# Substitutions in a minibinder against an acyl-CoA thioester hydrolase

## The starting design

The starting design is a 63-residue, three-helix minibinder that rests its first two helices on an acyl-CoA thioester hydrolase from Pseudomonadota. The target sequence may represent one domain of the enzyme.

Target: MPQAPNWDRPAPFTMDFSVNSSHIDGIGHVNNAVYVDWCQQAGWSHSLALDLNLEDYRRLDAAMVIRRADYDYILSAYVGQECVMGTWLTASDGKLIMERQFQLQRKIDGKTLLRATWQLVSVRMSNGKPRRMPPEFIHRYGQAVVSTPQQF

Starting binder: SFRRRLYIYQSMAINADPEDKELLLEIAEDRLAEHGADLSPEDREMLESFIRRLRQALEEARQ

The predicted pose of the binder on its target:
Amino acid sequence: MPQAPNWDRPAPFTMDFSVNSSHIDGIGHVNNAVYVDWCQQAGWSHSLALDLNLEDYRRLDAAMVIRRADYDYILSAYVGQECVMGTWLTASDGKLIMERQFQLQRKIDGKTLLRATWQLVSVRMSNGKPRRMPPEFIHRYGQAVVSTPQQF
Amino acid sequence: SFRRRLYIYQSMAINADPEDKELLLEIAEDRLAEHGADLSPEDREMLESFIRRLRQALEEARQ
């Protein structure tokens, strides 16, 4: 019986993922790199939902890029399992740095498979150097920030 | 939180060239001016110390 997700924070942006045989390593469970890729897909999909796409990045000559990432691999996943990734922007300084968190849950039992945190920095796309967030980043990403964790 | 973000600023400053250090200084000074009164004494001192170190590094780079 599927379990309702128990998210660490309210109002995640969510994205579903199904485990298939291409995700499996030689040990027989999902390769950790797949989880990292799912985080990147979910983070990008959230940006698209906030009306910031690659053309916007190019026009603004700005991108939010990962400076540090922490991944906590909690439980393995196997072929045929359905998962849901939740993600939140958890902080923004409105100038240079944002924080994003992830929680991946298996749908059948509601167990957390992965938690991750990104420290993101605003950079100029043309040269990779730090730059102030353009006003459009401040507005679009800032509206999405969820800073209050759920009670445990 | 303030301390996690300050840590990232500090880590970026370690290997930053003078142009990038100037940007970090400008941002840190803006933060102090905009929010300094709302910081705890400890957090304010951490921010002020970071600003002093950036100013010193930029001055040394001019020599």
């Amino acid at each position: 019986m599927p379990q309702a997700p128990n998210w660490d924070r309210p109002a995640p942006f969510t994205m579903d993922f199904s485990v298939n045989s291409s995700h499996i390593d030689g040990i027989g469970h999902v390769n950790n790199a797949v989880y990292v890729d799912w985080c990147q897909q979910a983070g990008w999909s959230h940006s698209l939902a906030l009306d910031l796409n690659l053309e916007d990045y190019r026009r603004l000559d700005a991108a939010m890029v990962i400076r540090r990432a922490d991944y906590d691999y909690i439980l393995s996943a196997y072929v045929g399992q359905e998962c849901v990734m939740g993600t939140w922007l958890t902080a923004s300084d409105g100038k240079l740095i944002m924080e994003r968190q992830f929680q991946l849950q298996r749908k059948i039992d509601g167990k957390t498979l992965l938690r991750a945190t990104w420290q993101l920095v605003s950079v100029r796309m043309s040269n990779g150097k730090p730059r102030r967030m353009p006003p459009e980043f401040i507005h679009r990403y800032g509206q999405a920030v969820v800073s209050t964790p759920q009670q445990f | 939180s303030f301390r996690r973000r300050l840590y990232i600023y500090q880590s970026m400053a370690i290997n930053a060239d003078p142009e990038d250090k100037e940007l970090l200084l400008e941002i840190a000074e803006d933060r102090l001016a905009e929010h300094g009164a709302d910081l705890s004494p400890e957090d304010r001192e951490m921010l002020e110390s970071f600003i002093r170190r950036l100013r010193q590094a930029l001055e040394e780079a001019r020599q």

All structures and binding effects described here come from computation, and none is measured.

On helix 1, binder I8, Y9 and M12 cover a largely nonpolar patch that includes target L96, I97, V121 and P130. Binder R4 pairs with target E99, Y9 hydrogen-bonds to target D93, and S11 to target R67. Helix 2 lays L23 and I27 against the target's loops, while acidic residues on this helix and the preceding loop meet target K95, K129 and R132.

Each round makes one substitution in the incumbent, the best design so far, and is compared with it.

## Helix 3 and the start of helix 2

Round 1 makes E45Q on helix 3, where the glutamate has no lasting contact with the target. Predicted binding is essentially unchanged, and the substitution is not kept. The glutamine makes no steady contact either, so the charge here probably matters little.

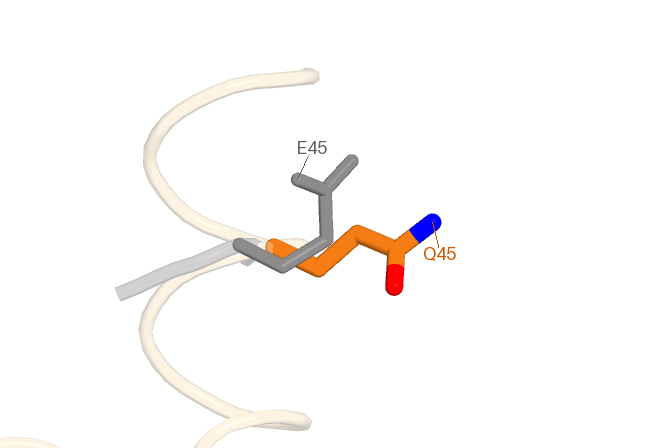
E45Q, with no target residue near enough to draw; close-ups show the old side chain in gray, the new in orange and target residues in blue. Dashes in these pictures mark polar contacts in a single prediction; the text goes by what most predictions agree on, which may be fewer bonds.

Round 2 introduces L23E on helix 2, replacing a leucine that rests against target P130 and R131. This is predicted to impair binding and is dropped. The variant cannot be placed reliably on the target. A carboxylate probably cannot replace the leucine's nonpolar packing, even with arginines nearby.

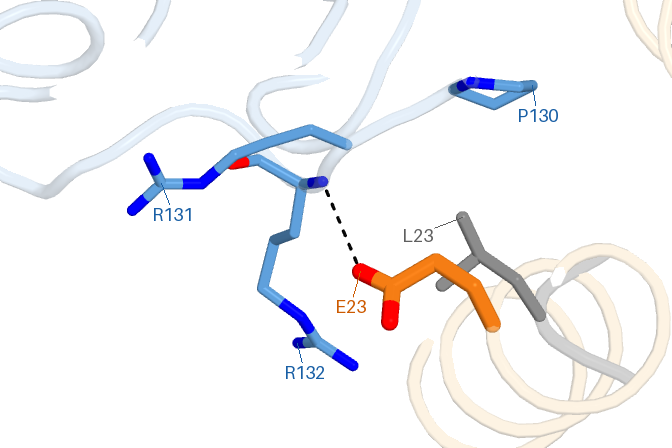
L23E with target P130, R131 and R132.

In round 3, D20G removes an aspartate at the start of helix 2 that forms a salt bridge with target K129 and lies against P130. The result is a predicted gain, and the variant becomes the incumbent.

The glycine only grazes target P130, and the binder shifts. Binder N15 gains a backbone hydrogen bond to target K129, and R5 takes over from R4 as the partner of target E99. There are apparent costs: R4 approaches the like-charged target R68, and Y9 loses its contacts with target D93 and L96. Removing the side chain may let the binder settle into a fit worth more than the lost salt bridge.

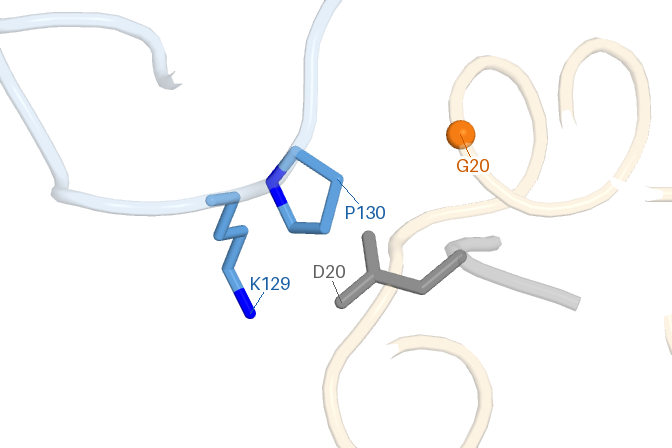
D20G with target K129 and P130.

Round 4 applies L23E to the new incumbent, in which the leucine lies against target L96 and R132. The substitution is expected to reduce affinity and is discarded. The glutamate pairs with target R124 and contacts R131, but binder M12 and L24 both lose their packing with target L96. As in round 2, nonpolar contact appears more valuable here than a charge.

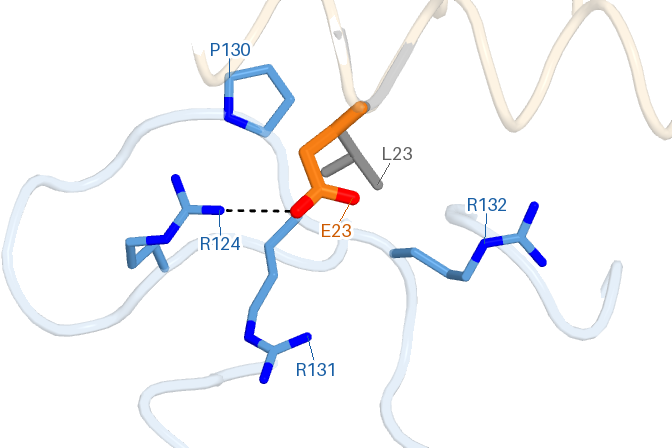
L23E with target R124, P130, R131 and R132, the old binder laid onto the new pose.

## The middle of helix 2 and the preceding loop

Round 5 tests E26Q, at a helix 2 glutamate that bridges to both target K95 and R132. The variant is expected to be a weaker binder and is not retained. Its pose is uncertain. Glutamine has nearly the same shape but is neutral, which suggests that the negative charge contributes.

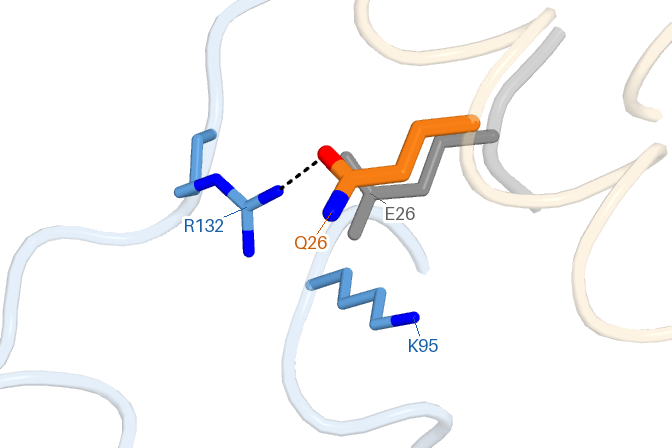
E26Q with target K95 and R132.

One turn farther along, round 6 makes D30P, replacing an aspartate paired with target K95. Predicted binding stays about level, and the incumbent stands. The proline has no steady target contact, while binder L6 gains packing with target F152 and Y9 recovers its contacts with target D93 and L96. These may offset the lost salt bridge and proline's usual cost within a helix.

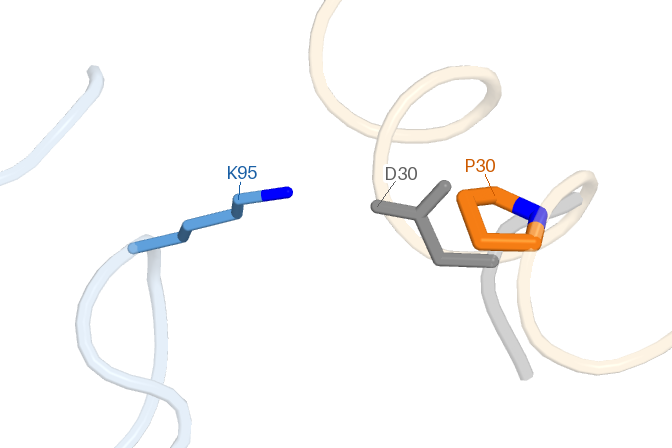
D30P with target K95.

Round 7 brings D17S to the loop between helices 1 and 2, where the aspartate rests against target K129. It is expected to hurt binding and is set aside. No dependable pose emerges, so the cause is unclear, although a negative charge plausibly suits this basic region better than a small hydroxyl.

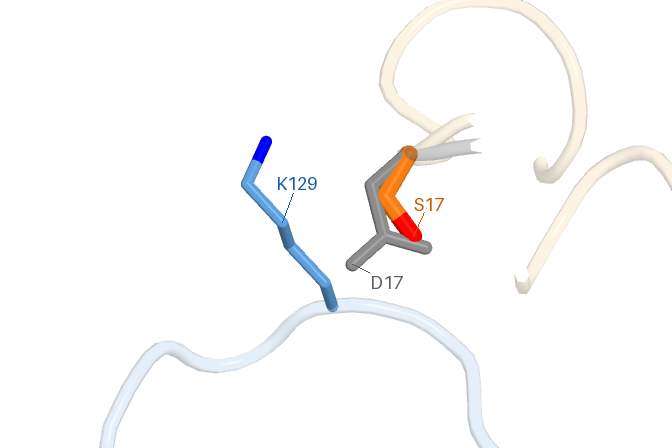
D17S with target K129, the variant laid onto the earlier design's pose.

Round 8 makes I27Y on helix 2, whose isoleucine fits against target K95 and L96. A large predicted loss follows, and the isoleucine stays. The variant has no well-defined placement. A long, rigid ring with a polar tip may be too big for a space that suits a compact aliphatic group.

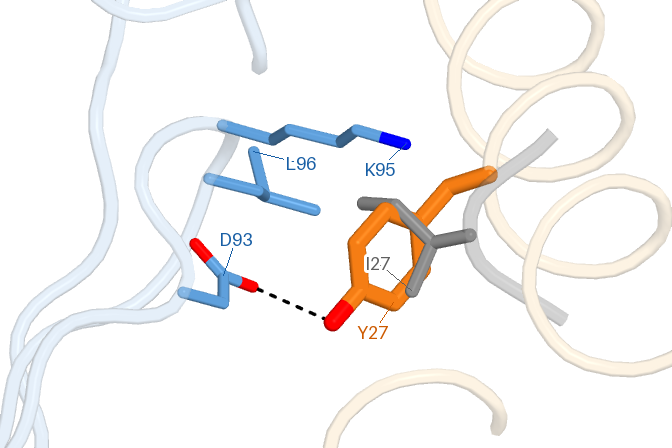
I27Y with target D93, K95 and L96.

## Positions near target R67, K95 and P130

In round 9, S11L replaces a helix 1 serine that hydrogen-bonds to target R67. The effect on predicted binding is negligible, and the substitution is not adopted. The leucine merely brushes target R67, which binder M12 now packs against, and Y9 regains target D93 and L96. The serine's hydrogen bond seems dispensable when other contacts can adjust.

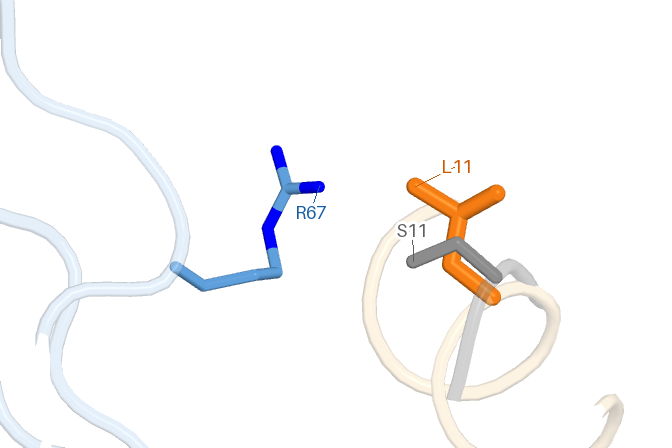
S11L with target R67.

Round 10 tests E26R, reversing the charge of the glutamate paired with target K95 and R132. This is predicted to impair binding severely and is rejected. No reliable pose is found. Repulsion from the target's basic side chains would explain why the predicted loss exceeds that of neutral glutamine.

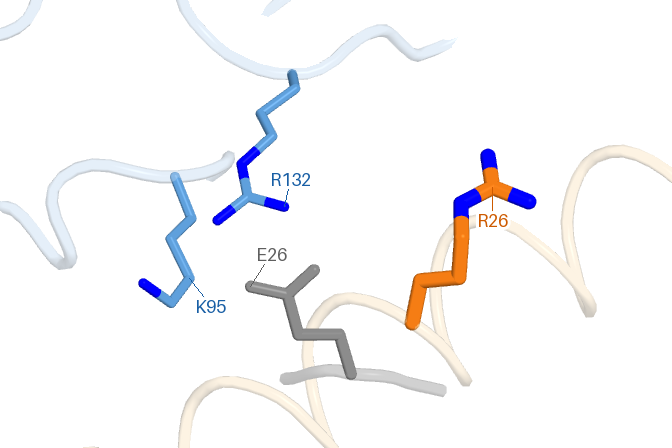
E26R with target K95 and R132.

Round 11 places A16R in the loop, where the alanine sits against target P130. The substitution is expected to reduce affinity, so the alanine remains. The arginine makes only glancing contact with target P130, the binder shifts, and N15 loses its backbone hydrogen bond to target K129. A long cationic side chain probably fits poorly at this close approach to a basic loop.

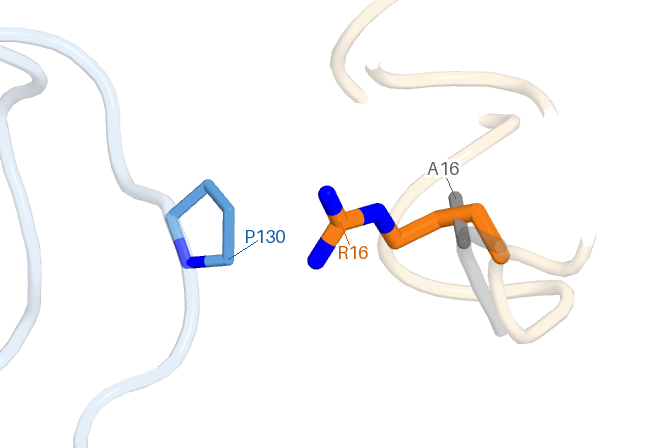
A16R with target P130, the old binder laid onto the new pose.

Round 12 makes E26M, exchanging the glutamate that bridges target K95 and R132 for a nonpolar residue. The outcome is a predicted loss, and the incumbent is unchanged. The methionine scarcely reaches target R132. Binder L23 also loses target L96, and the N15 backbone bond disappears. Nonpolar contact appears unable to stand in for these salt bridges.

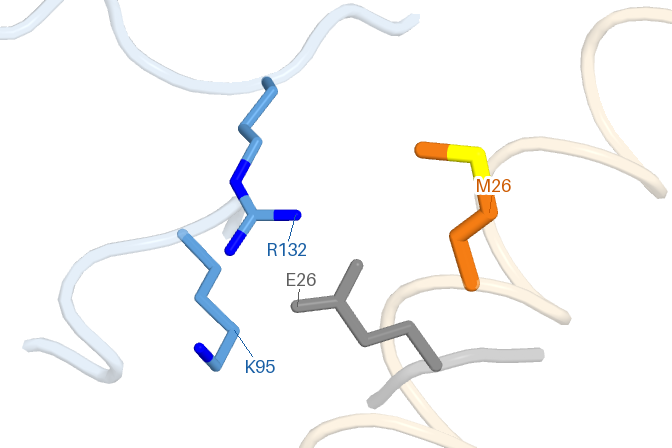
E26M with target K95 and R132.

In round 13, G20H restores a side chain where the glycine just skims target P130. The variant is expected to be a weaker binder and is dropped. Its placement is uncertain. Since glycine outperforms both aspartate and histidine, limited room is a plausible explanation.

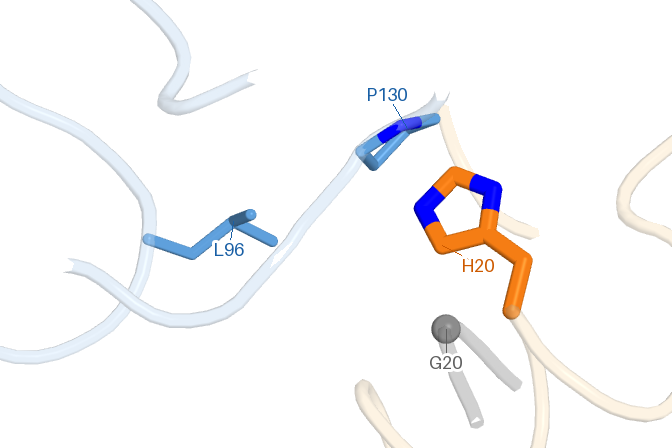
G20H with target L96 and P130.

Round 14 tests E26D, shortening the acidic side chain that pairs with target K95 and R132. It is expected to hurt binding and is not kept. The aspartate retains both salt bridges, so the contacts do not explain the result. Glutamate's longer reach or greater helix propensity may matter alongside its charge.

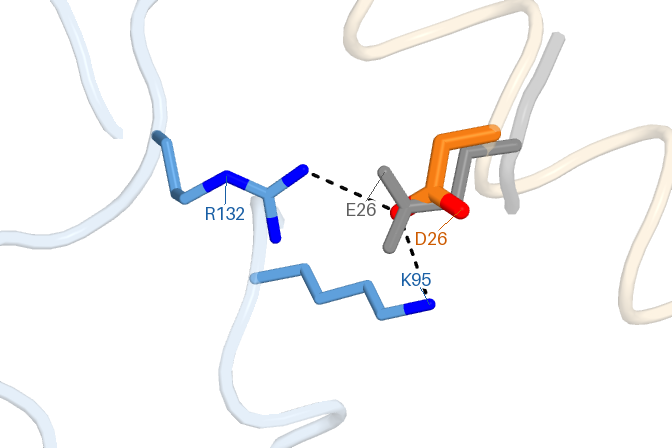
E26D with target K95 and R132.

## Positions near the target's C terminus

Round 15 makes F2H at the start of helix 1, where the phenylalanine has no persistent target contact. Predicted affinity holds about steady, and the phenylalanine stays. The histidine also remains unengaged, suggesting that the choice between these rings matters little.

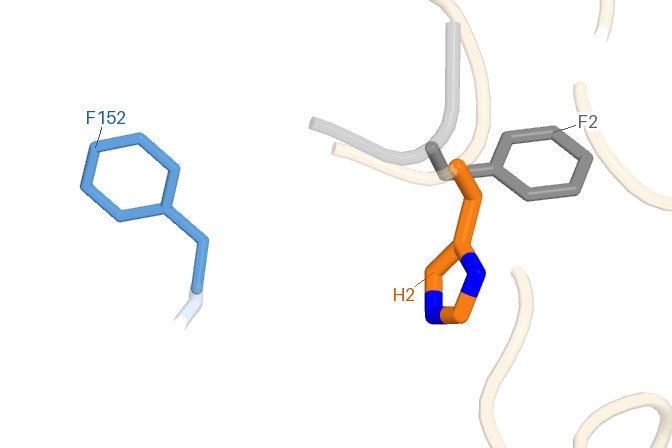
F2H with target F152.

Round 16 introduces H35A at the far end of helix 2, where the histidine makes no stable contact with the target. There is no appreciable change in predicted binding, and the variant is not adopted. The alanine forms no lasting contact, so the ring was probably contributing little.

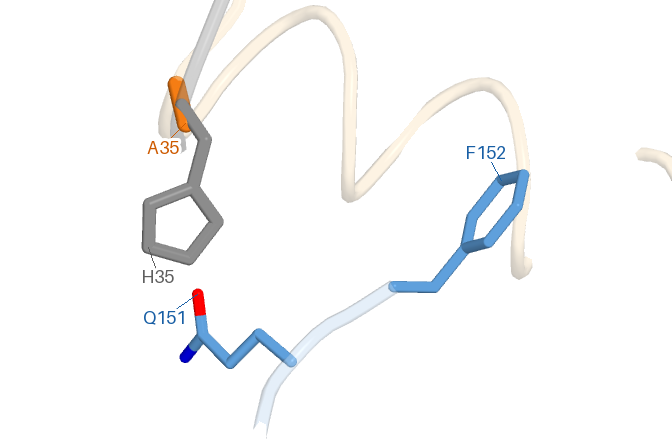
H35A with target Q151 and F152.

Round 17 replaces the same unengaged histidine through H35M. Predicted binding is again comparable, leaving the incumbent in place. Even the long, flexible methionine finds no steady partner, consistent with a position outside the working interface.

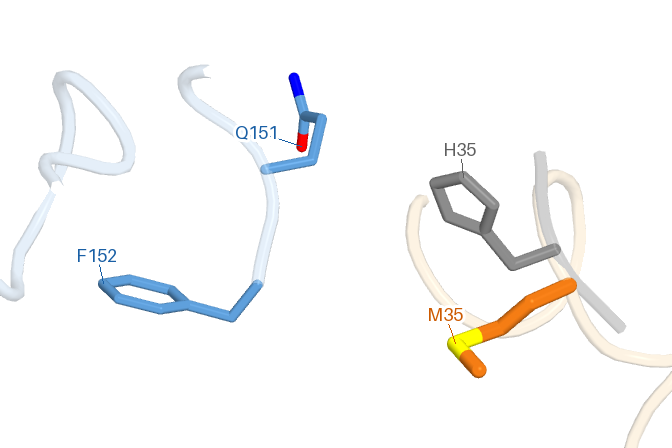
H35M with target Q151 and F152.

## Side chains facing target L96

Round 18 makes L24K on helix 2, where the leucine packs against target L96. The substitution is expected to reduce affinity sharply and is rejected. The variant has no trustworthy pose. Lysine probably brings a poorly solvated charge into a nonpolar contact, and it may also disturb packing between the binder's helices.

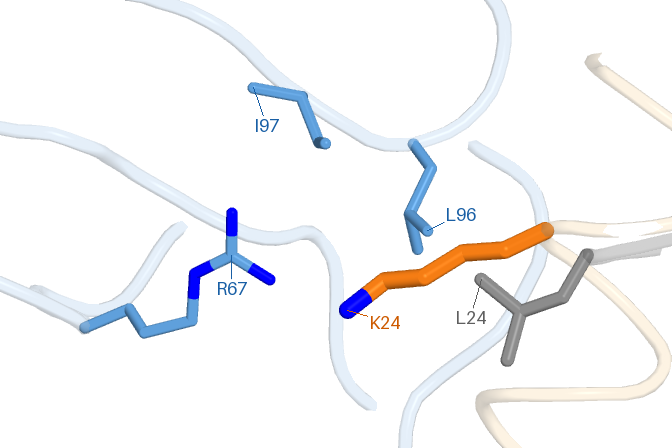
L24K with target R67, L96 and I97.

Round 19 tests M12I on helix 1, where the methionine lies against target L96, V121 and P130. This is predicted to improve binding greatly, and the variant becomes the incumbent.

The isoleucine touches the same target residues. Elsewhere, binder R4 leaves target R68 and pairs with E99, while Y9 regains target D93 and L96. Similar rearrangements occur in variants with no predicted gain, so they are unlikely to be the whole explanation. The stiffer, branched side chain may fill the patch more snugly and lose less freedom on binding.

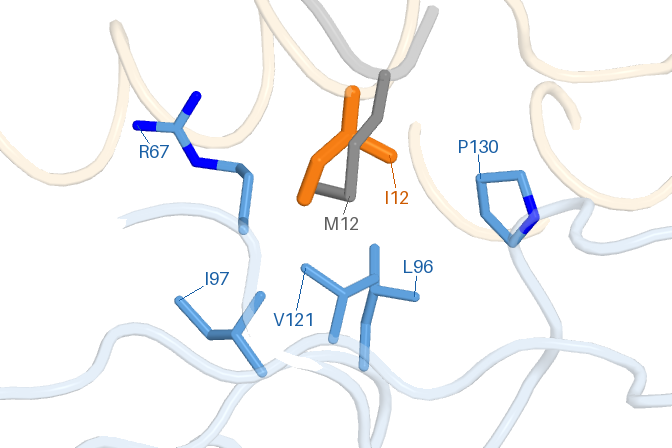
M12I with target R67, L96, I97, V121 and P130.

## The resulting interface

The best design overall carries D20G and M12I. It is expected to be a much stronger binder than the starting design, and its interface is modelled with confidence.

Final binder: SFRRRLYIYQSIAINADPEGKELLLEIAEDRLAEHGADLSPEDREMLESFIRRLRQALEEARQ

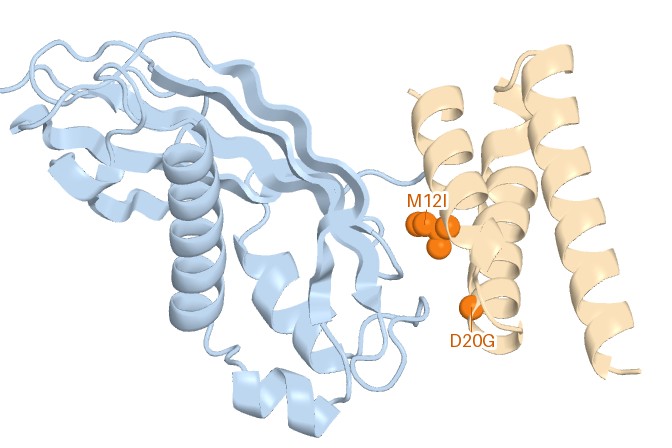
The final complex, with the target in pale blue, the binder in pale orange and side chains that differ from the start as orange spheres.

The predictions favor a compact nonpolar center around target L96, V121 and P130. Binder position 12 does better with isoleucine than methionine, and L23, L24 and I27 all pack against target L96. Charges at 23 or 24 and a bulky aromatic at 27 are best avoided. Binder I8 and Y9 extend this surface over target I97, and several residues gather around target F152, though the value of these contacts is not isolated.

Near target P130, the predictions favor small residues, with alanine over arginine at binder position 16 and glycine over aspartate or histidine at 20. Around the center they favor well-placed acids. Aspartate is preferred to serine at 17, where it finally pairs with target R124. Position 26 needs glutamate facing target K95 and R132: neutral or shorter replacements bring a predicted loss, and a positive charge a large one.

Binder positions 2, 11, 30, 35 and 45 tolerate the substitutions tried. Predicted binding depends more on close aliphatic packing, room beside target P130 and the glutamate at 26 than on preserving every polar contact.